Minibinder design against a Methylophaga LprI family protein

A tyrosine on one of the target's helices marks the middle of this site, with other aromatic and aliphatic side chains nearby and charged residues around them. The target is a lysozyme inhibitor LprI family protein from Methylophaga, possibly a single domain of it, and the binder is a 94-residue minibinder. All structures and binding outcomes here are computer predictions, not measurements.

Target sequence: MRKTVLVMMGMGLISSIAHAESETHPCQSASDEKSMYDCLQQELKQAETKLSDVYDRLETRYKEDASELMDNPSQADYLAKAQDAWHQYRQTSCDFETYESRTGTGFGSIYTACLLEKTQQRTNYLQWFVDNP

Starting binder sequence: VDEDEDGYYEDEDGEYEIEYNKEHNFEIFPSEDNENGIVSIFGYADSLLNKIEITFFDKEGELYRSSISEEEYKELSVEELIELLLELFEEAKQ

A model of the two together, with the target as the first chain:
Amino acid sequence: MRKTVLVMMGMGLISSIAHAESETHPCQSASDEKSMYDCLQQELKQAETKLSDVYDRLETRYKEDASELMDNPSQADYLAKAQDAWHQYRQTSCDFETYESRTGTGFGSIYTACLLEKTQQRTNYLQWFVDNP
Amino acid sequence: VDEDEDGYYEDEDGEYEIEYNKEHNFEIFPSEDNENGIVSIFGYADSLLNKIEITFFDKEGELYRSSISEEEYKELSVEELIELLLELFEEAKQ
């Protein structure tokens, strides 16, 4: 019988350090839950900025193409719809992935790490289109 | 002012364990016997939409969602934030 100790005890006080197990991220060495949460939030903000930059580059390109071809709907219109759907997917997918952690004291870090990973994956996906016009 | 306003807050509806970063996030854990039936409240900044996304979990495991603008969030004290969150919870239940 392994421990289950857990967290139940999580009532409380003793912070449980939980974090996503994807590849190493810069916040894994944080000394406590608050520091890890703050670090992950900063990383998420940076990742979202990078995603916005990549998205804006694609949107601009596809709007210029559409102006030349008089396309309606254009590829930019499809990109916008895909991005909106992805944004909803990020939230609902992370709700799904973090379901078992939702009442624990490390939830904020766990959820934020999920958002970060999805955001980076989306950025990499869109970057391919930037690199392959 | 401190970046961090962690602590313990109490009002007529219950006690709240709070981790708060005035810039973009918070985690709030009402006591188990709080009158609103909330287990936890989690907020994070979504820079893609310039909003603070707010998630509530209740005792039945139900999830409720709301949001406020980043500008509004940055102007709230911890006390004002809690009062607003309770209003948003009641609205989200509708």

The starting binder lays its strands against the target's helices, around that tyrosine, Y111. Every mutation is in the binder, and each mutant is built from, and compared with, the best design so far.

Mutant 1. L48->R is predicted to weaken binding sharply. The binder's L48 sits in a loop and rests against the target's E48 and W86. With arginine there, the model finds no reliable way to seat the binder. Despite the nearby acid, this spot probably suits a hydrophobic side chain better than a long, charged one.

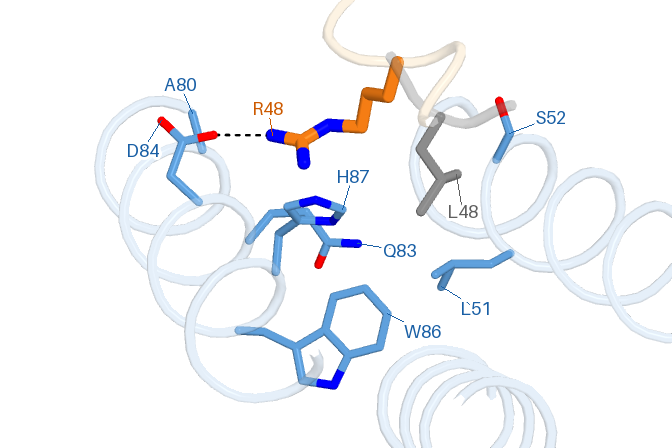
L48->R near the target's L51, W86 and H87, with the old side chain gray, the new one orange and target residues blue. Each close-up shows one of several predicted models, with close polar atoms joined by dashes; the discussion ignores those that don't recur across predictions.

Mutant 2. T55->L is predicted to boost binding. On strand 5, threonine makes no lasting contact, whereas leucine reaches the target's F107 and Y111, plausibly burying more of their rings. The binder's G61 also gains a backbone hydrogen bond to the target's R102, while its F42 loses touch with the target's Y37 and Y111. L55 is carried forward.

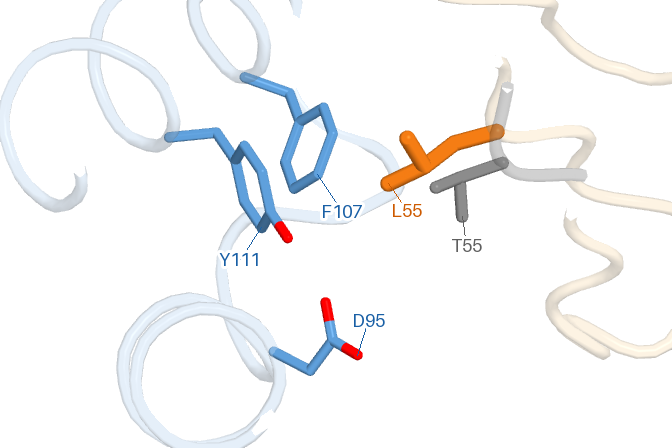
T55->L with the target's D95, F107 and Y111.

Mutant 3. With E27->G, binding is predicted to diminish. The strand 3 glutamate lies against the target's Y37 and close to the like charge of its E33. Glycine removes that repulsion but offers no steady contact. Losing the Y37 contact, or loosening the strand, apparently costs more than is saved.

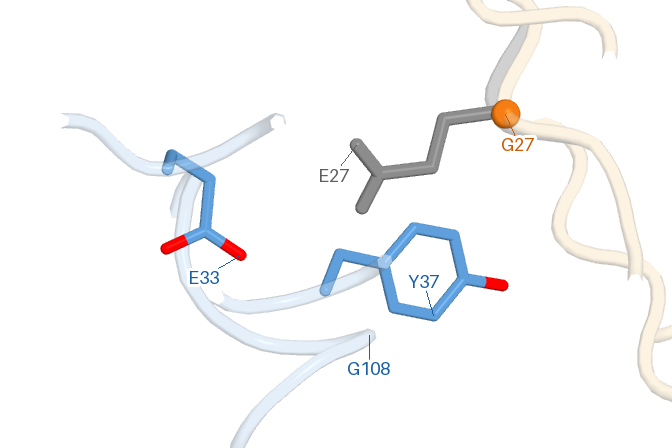
E27->G with the target's E33, Y37 and G108.

Mutant 4. F57->L is predicted to weaken binding. Phenylalanine on strand 5 lies against the target's R102 and F107, while leucine meets T103 instead. The binder's L63 picks up R102, but a flat ring is probably a better partner for the arginine's flat guanidinium group.

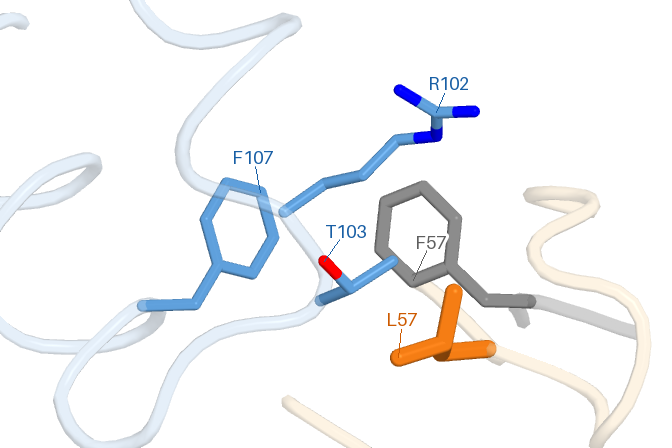
F57->L with the target's R102, T103 and F107.

Mutant 5. V39->Y leaves predicted binding about the same. Valine on strand 4 has no regular partner, whereas tyrosine leans on the target's loop residue T103 and hydrogen bonds to its backbone. These added contacts bring no clear gain, so the mutant is set aside.

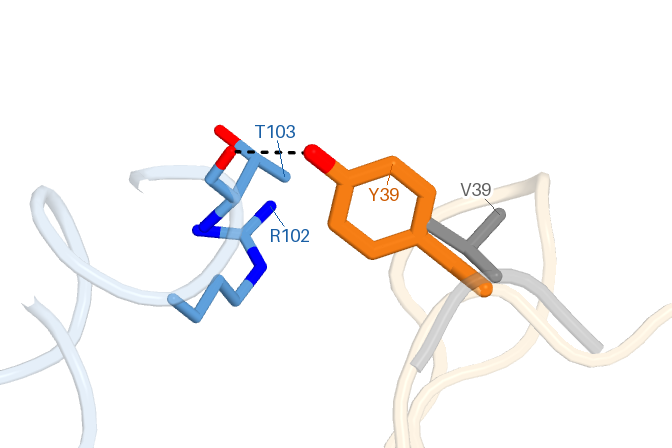
V39->Y with the target's R102 and T103.

Mutant 6. V39->Y + L84->K + L85->A is predicted to strengthen binding. Y39 again engages the target's T103, while positions 84 and 85, on binder helix 2, have no steady target contact before or after. The binder shifts, bringing its N21 and E23 to the target's Q41 and taking its E27 away from the target's E33. Since V39->Y alone is neutral, one or both helix mutations seem to contribute, perhaps indirectly, but their shares cannot be separated. All three are carried forward.

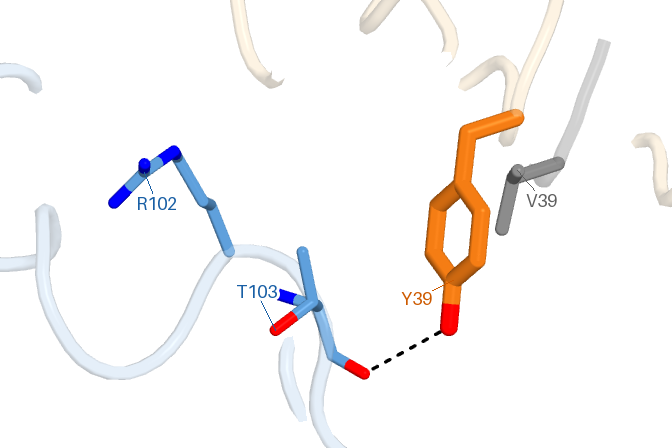
V39->Y, one of this mutant's three mutations, with the target's R102 and T103.

Mutant 7. L48->V is predicted to diminish binding. The loop leucine now touches the target's E48, L51 and W86, and valine keeps only E48. Taken with the arginine mutant, this suggests that the position needs both hydrophobic character and enough length to reach L51 and W86.

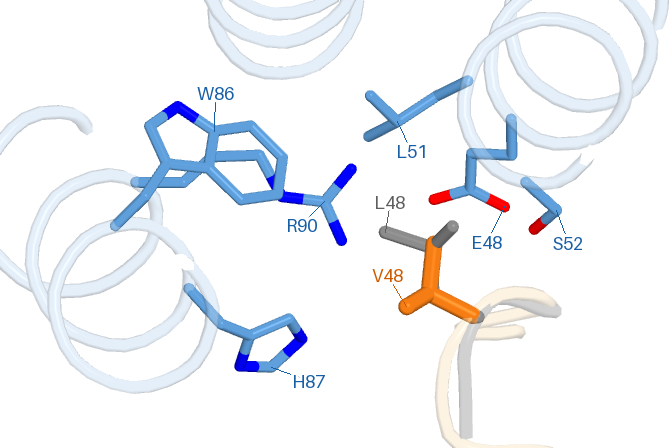
L48->V with the target's E48, L51, W86 and H87.

Mutant 8. For N25->G, the prediction is weaker binding. Asparagine on strand 3 sits against the target's Q41, whereas glycine only grazes its Y37. The binder moves, and its N21 and E23 lose Q41 too, although its H24 gains that contact. The asparagine may help hold this edge in place.

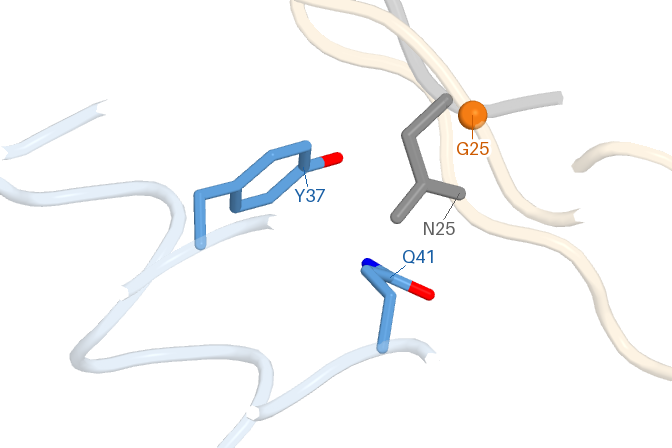
N25->G with the target's Y37 and Q41.

Mutant 9. H24->G is predicted to boost binding. Neither residue at this strand 3 position has a persistent target contact. The binder's neighboring E23 gives up its contact with the target's Q41 and a salt bridge to K45. The contacts do not explain the gain, though glycine may ease the local backbone. G24 is carried forward.

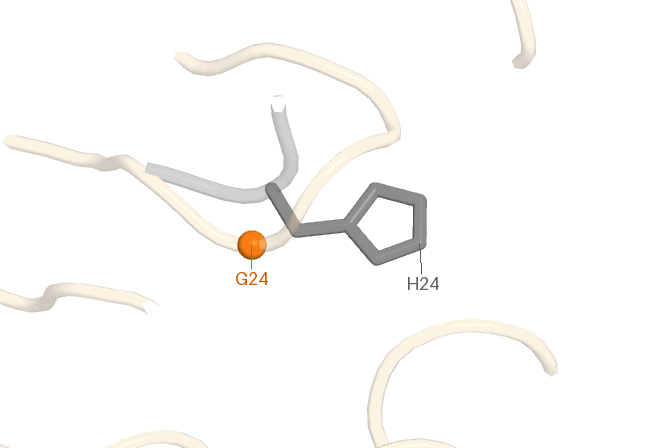
H24->G, with no target residue close enough to be drawn.

Mutant 10. R65->I is predicted to diminish binding greatly. From strand 6, arginine runs along the target's Q91, forms a salt bridge with D95 and hydrogen bonds to Y111. Isoleucine merely brushes Q91 and D95. It lacks the reach, charge and hydrogen bond donors that this polar patch appears to need.

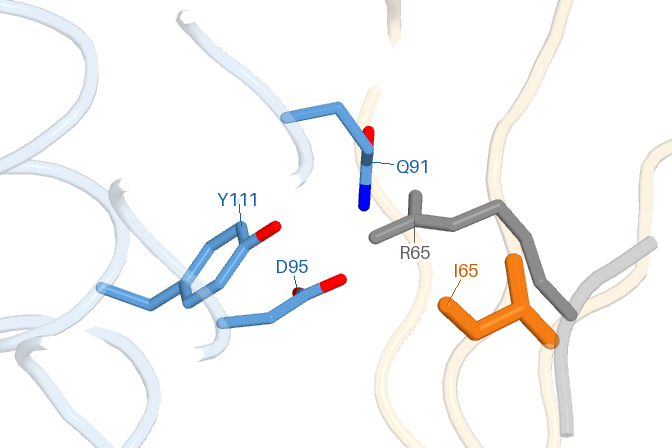
R65->I with the target's Q91, D95 and Y111.

Mutant 11. E70->K makes little difference to predicted binding. This helix 1 position has no steady partner on the target with either charge, which probably explains why the reversal is tolerated. E70 stays.

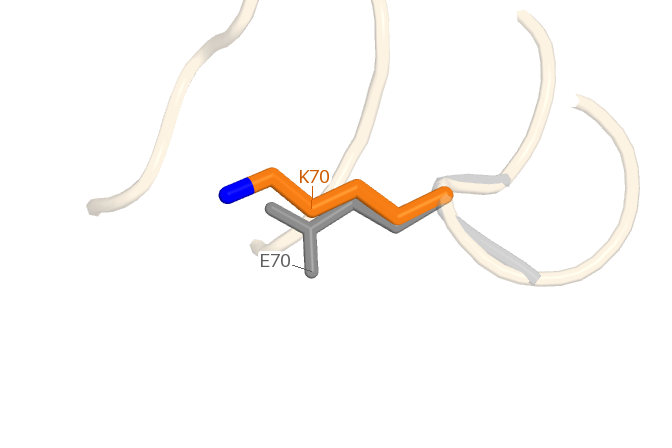
E70->K, with no target residue near enough to show.

Mutant 12. Y44->E is predicted to weaken binding. The strand 4 tyrosine nestles against the target's Y111 and L115. Glutamate keeps L115 and hydrogen bonds to T112, but both it and the binder's F42 lose Y111. A new hydrogen bond seems poor compensation for replacing a ring with a charge on this largely nonpolar surface.

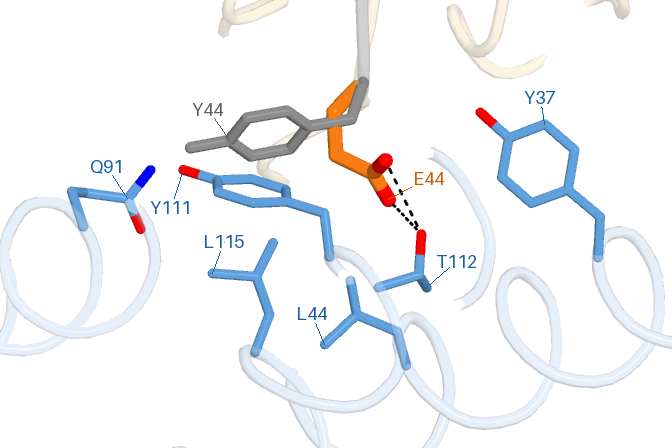
Y44->E with the target's Y111, T112 and L115.

Mutant 13. After F57->Y, predicted binding is essentially unchanged. Tyrosine stays against the target's R102 but drops F107, and the backbone hydrogen bond from the binder's G61 to R102 disappears. Leucine also lost F107 and fared worse, so a ring beside R102 looks like the more important feature. F57 is retained.

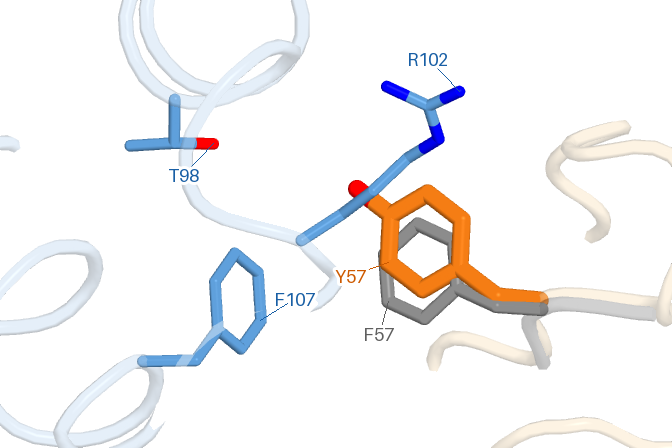
F57->Y with the target's T98, R102 and F107.

Mutant 14. A45->P has no clear effect on predicted binding. Alanine on strand 4 only skims the target's L44 and E48, and proline skims just E48. There seems to be little contact to lose, and the model accommodates proline's rigid backbone. A45 stays.

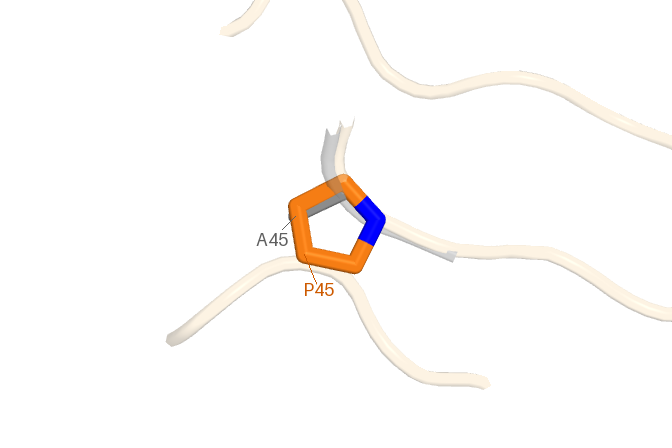
A45->P, with no target residue within drawing range.

Mutant 15. L49->S is predicted neither to strengthen nor to weaken binding appreciably. This loop leucine leans on the target's H87, which serine scarcely reaches. Unlike the binder's adjacent L48, it appears to contribute little. The mutation is not kept.

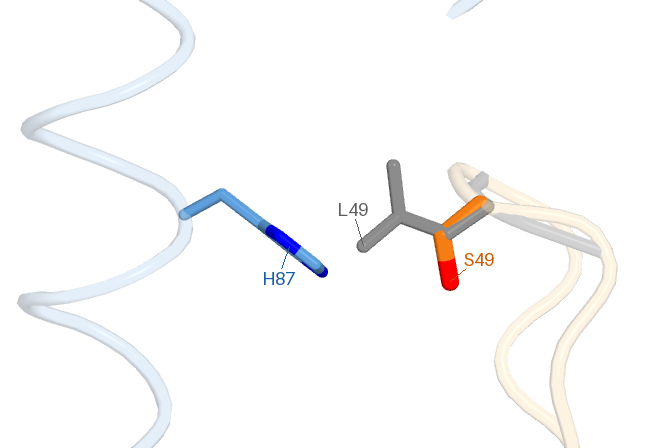
L49->S with the target's H87.

Mutant 16. F42->S is predicted to diminish binding. Phenylalanine on strand 4 covers the target's F107, G108 and Y111, and serine holds none of them. The binder's Y44 also trades the target's L115 for G108, and its R65 loses the hydrogen bond to Y111. The ring probably both fills the space over the target's glycine and helps position neighboring side chains.

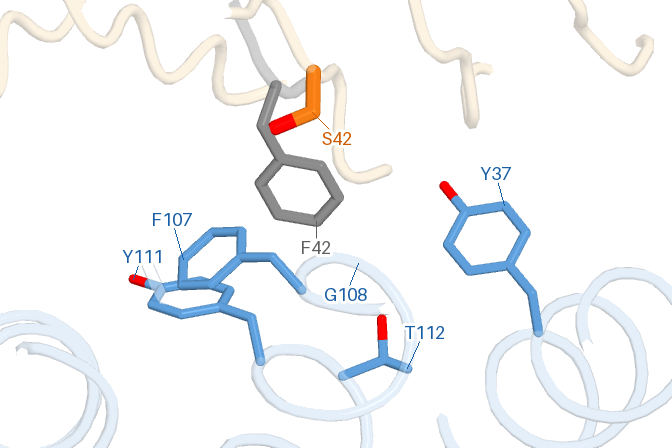
F42->S with the target's F107, G108 and Y111.

Mutant 17. D46->E is predicted to weaken binding severely. At this strand 4 position, both acids hydrogen bond to the target's H87, form a salt bridge with R90 and lie near the like charge of E48. Elsewhere, the binder's S47 loses its backbone hydrogen bond to the target's E48, and its D6 parts from the target's K34 and D38. The local contacts do not account for so large a drop, but the extra methylene may push the binder out of its fit.

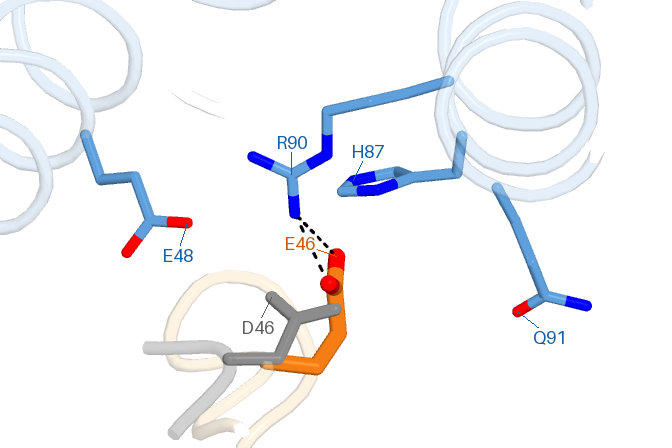
D46->E with the target's E48, H87, R90 and Q91.

The best design overall is mutant 9, which carries H24->G + V39->Y + T55->L + L84->K + L85->A. It is predicted to bind far more strongly than the starting binder, and its interface is modelled with confidence.

Final binder sequence: VDEDEDGYYEDEDGEYEIEYNKEGNFEIFPSEDNENGIYSIFGYADSLLNKIEILFFDKEGELYRSSISEEEYKELSVEELIEKALELFEEAKQ

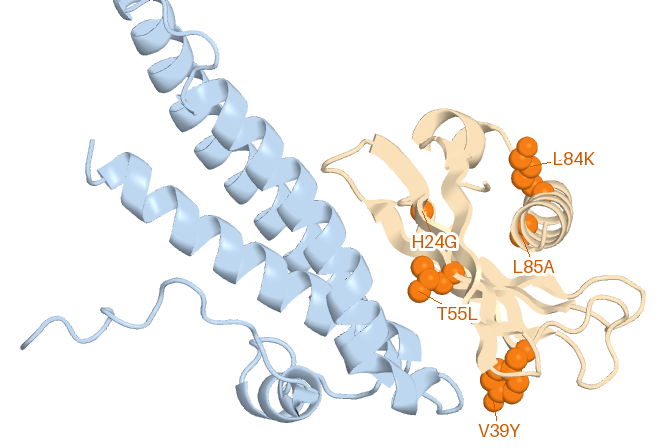
The final complex, with the target pale blue, the binder pale orange and side chains that differ from the start as orange spheres.

For this target, the predictions favor a nonpolar center with closely fitted polar contacts around it. The target's F107, G108, Y111 and L115 are best covered by rings at binder positions 42 and 44 and a leucine at 55. An aromatic residue at binder position 57, phenylalanine or tyrosine, suits the target's R102, and a leucine at 48 reaches the target's L51 and W86.

Among polar contacts, the predictions favor the binder's R65 against the target's Q91, D95 and Y111, and the short acid D46 against its H87 and R90. The binder's N25 and E27 both do better than glycine. Positions 45, 49 and 70 tolerate the substitutions tried, and the gains involving 24, 84 and 85 show that residues without steady contacts deserve attention too.

The changes to avoid are arginine at 48, isoleucine at 65 and even the conservative glutamate at 46, which bring the largest predicted losses. Shortening the leucine at 48, or replacing the rings at 42, 44 or 57 with the nonaromatic residues tried, is also predicted to weaken binding.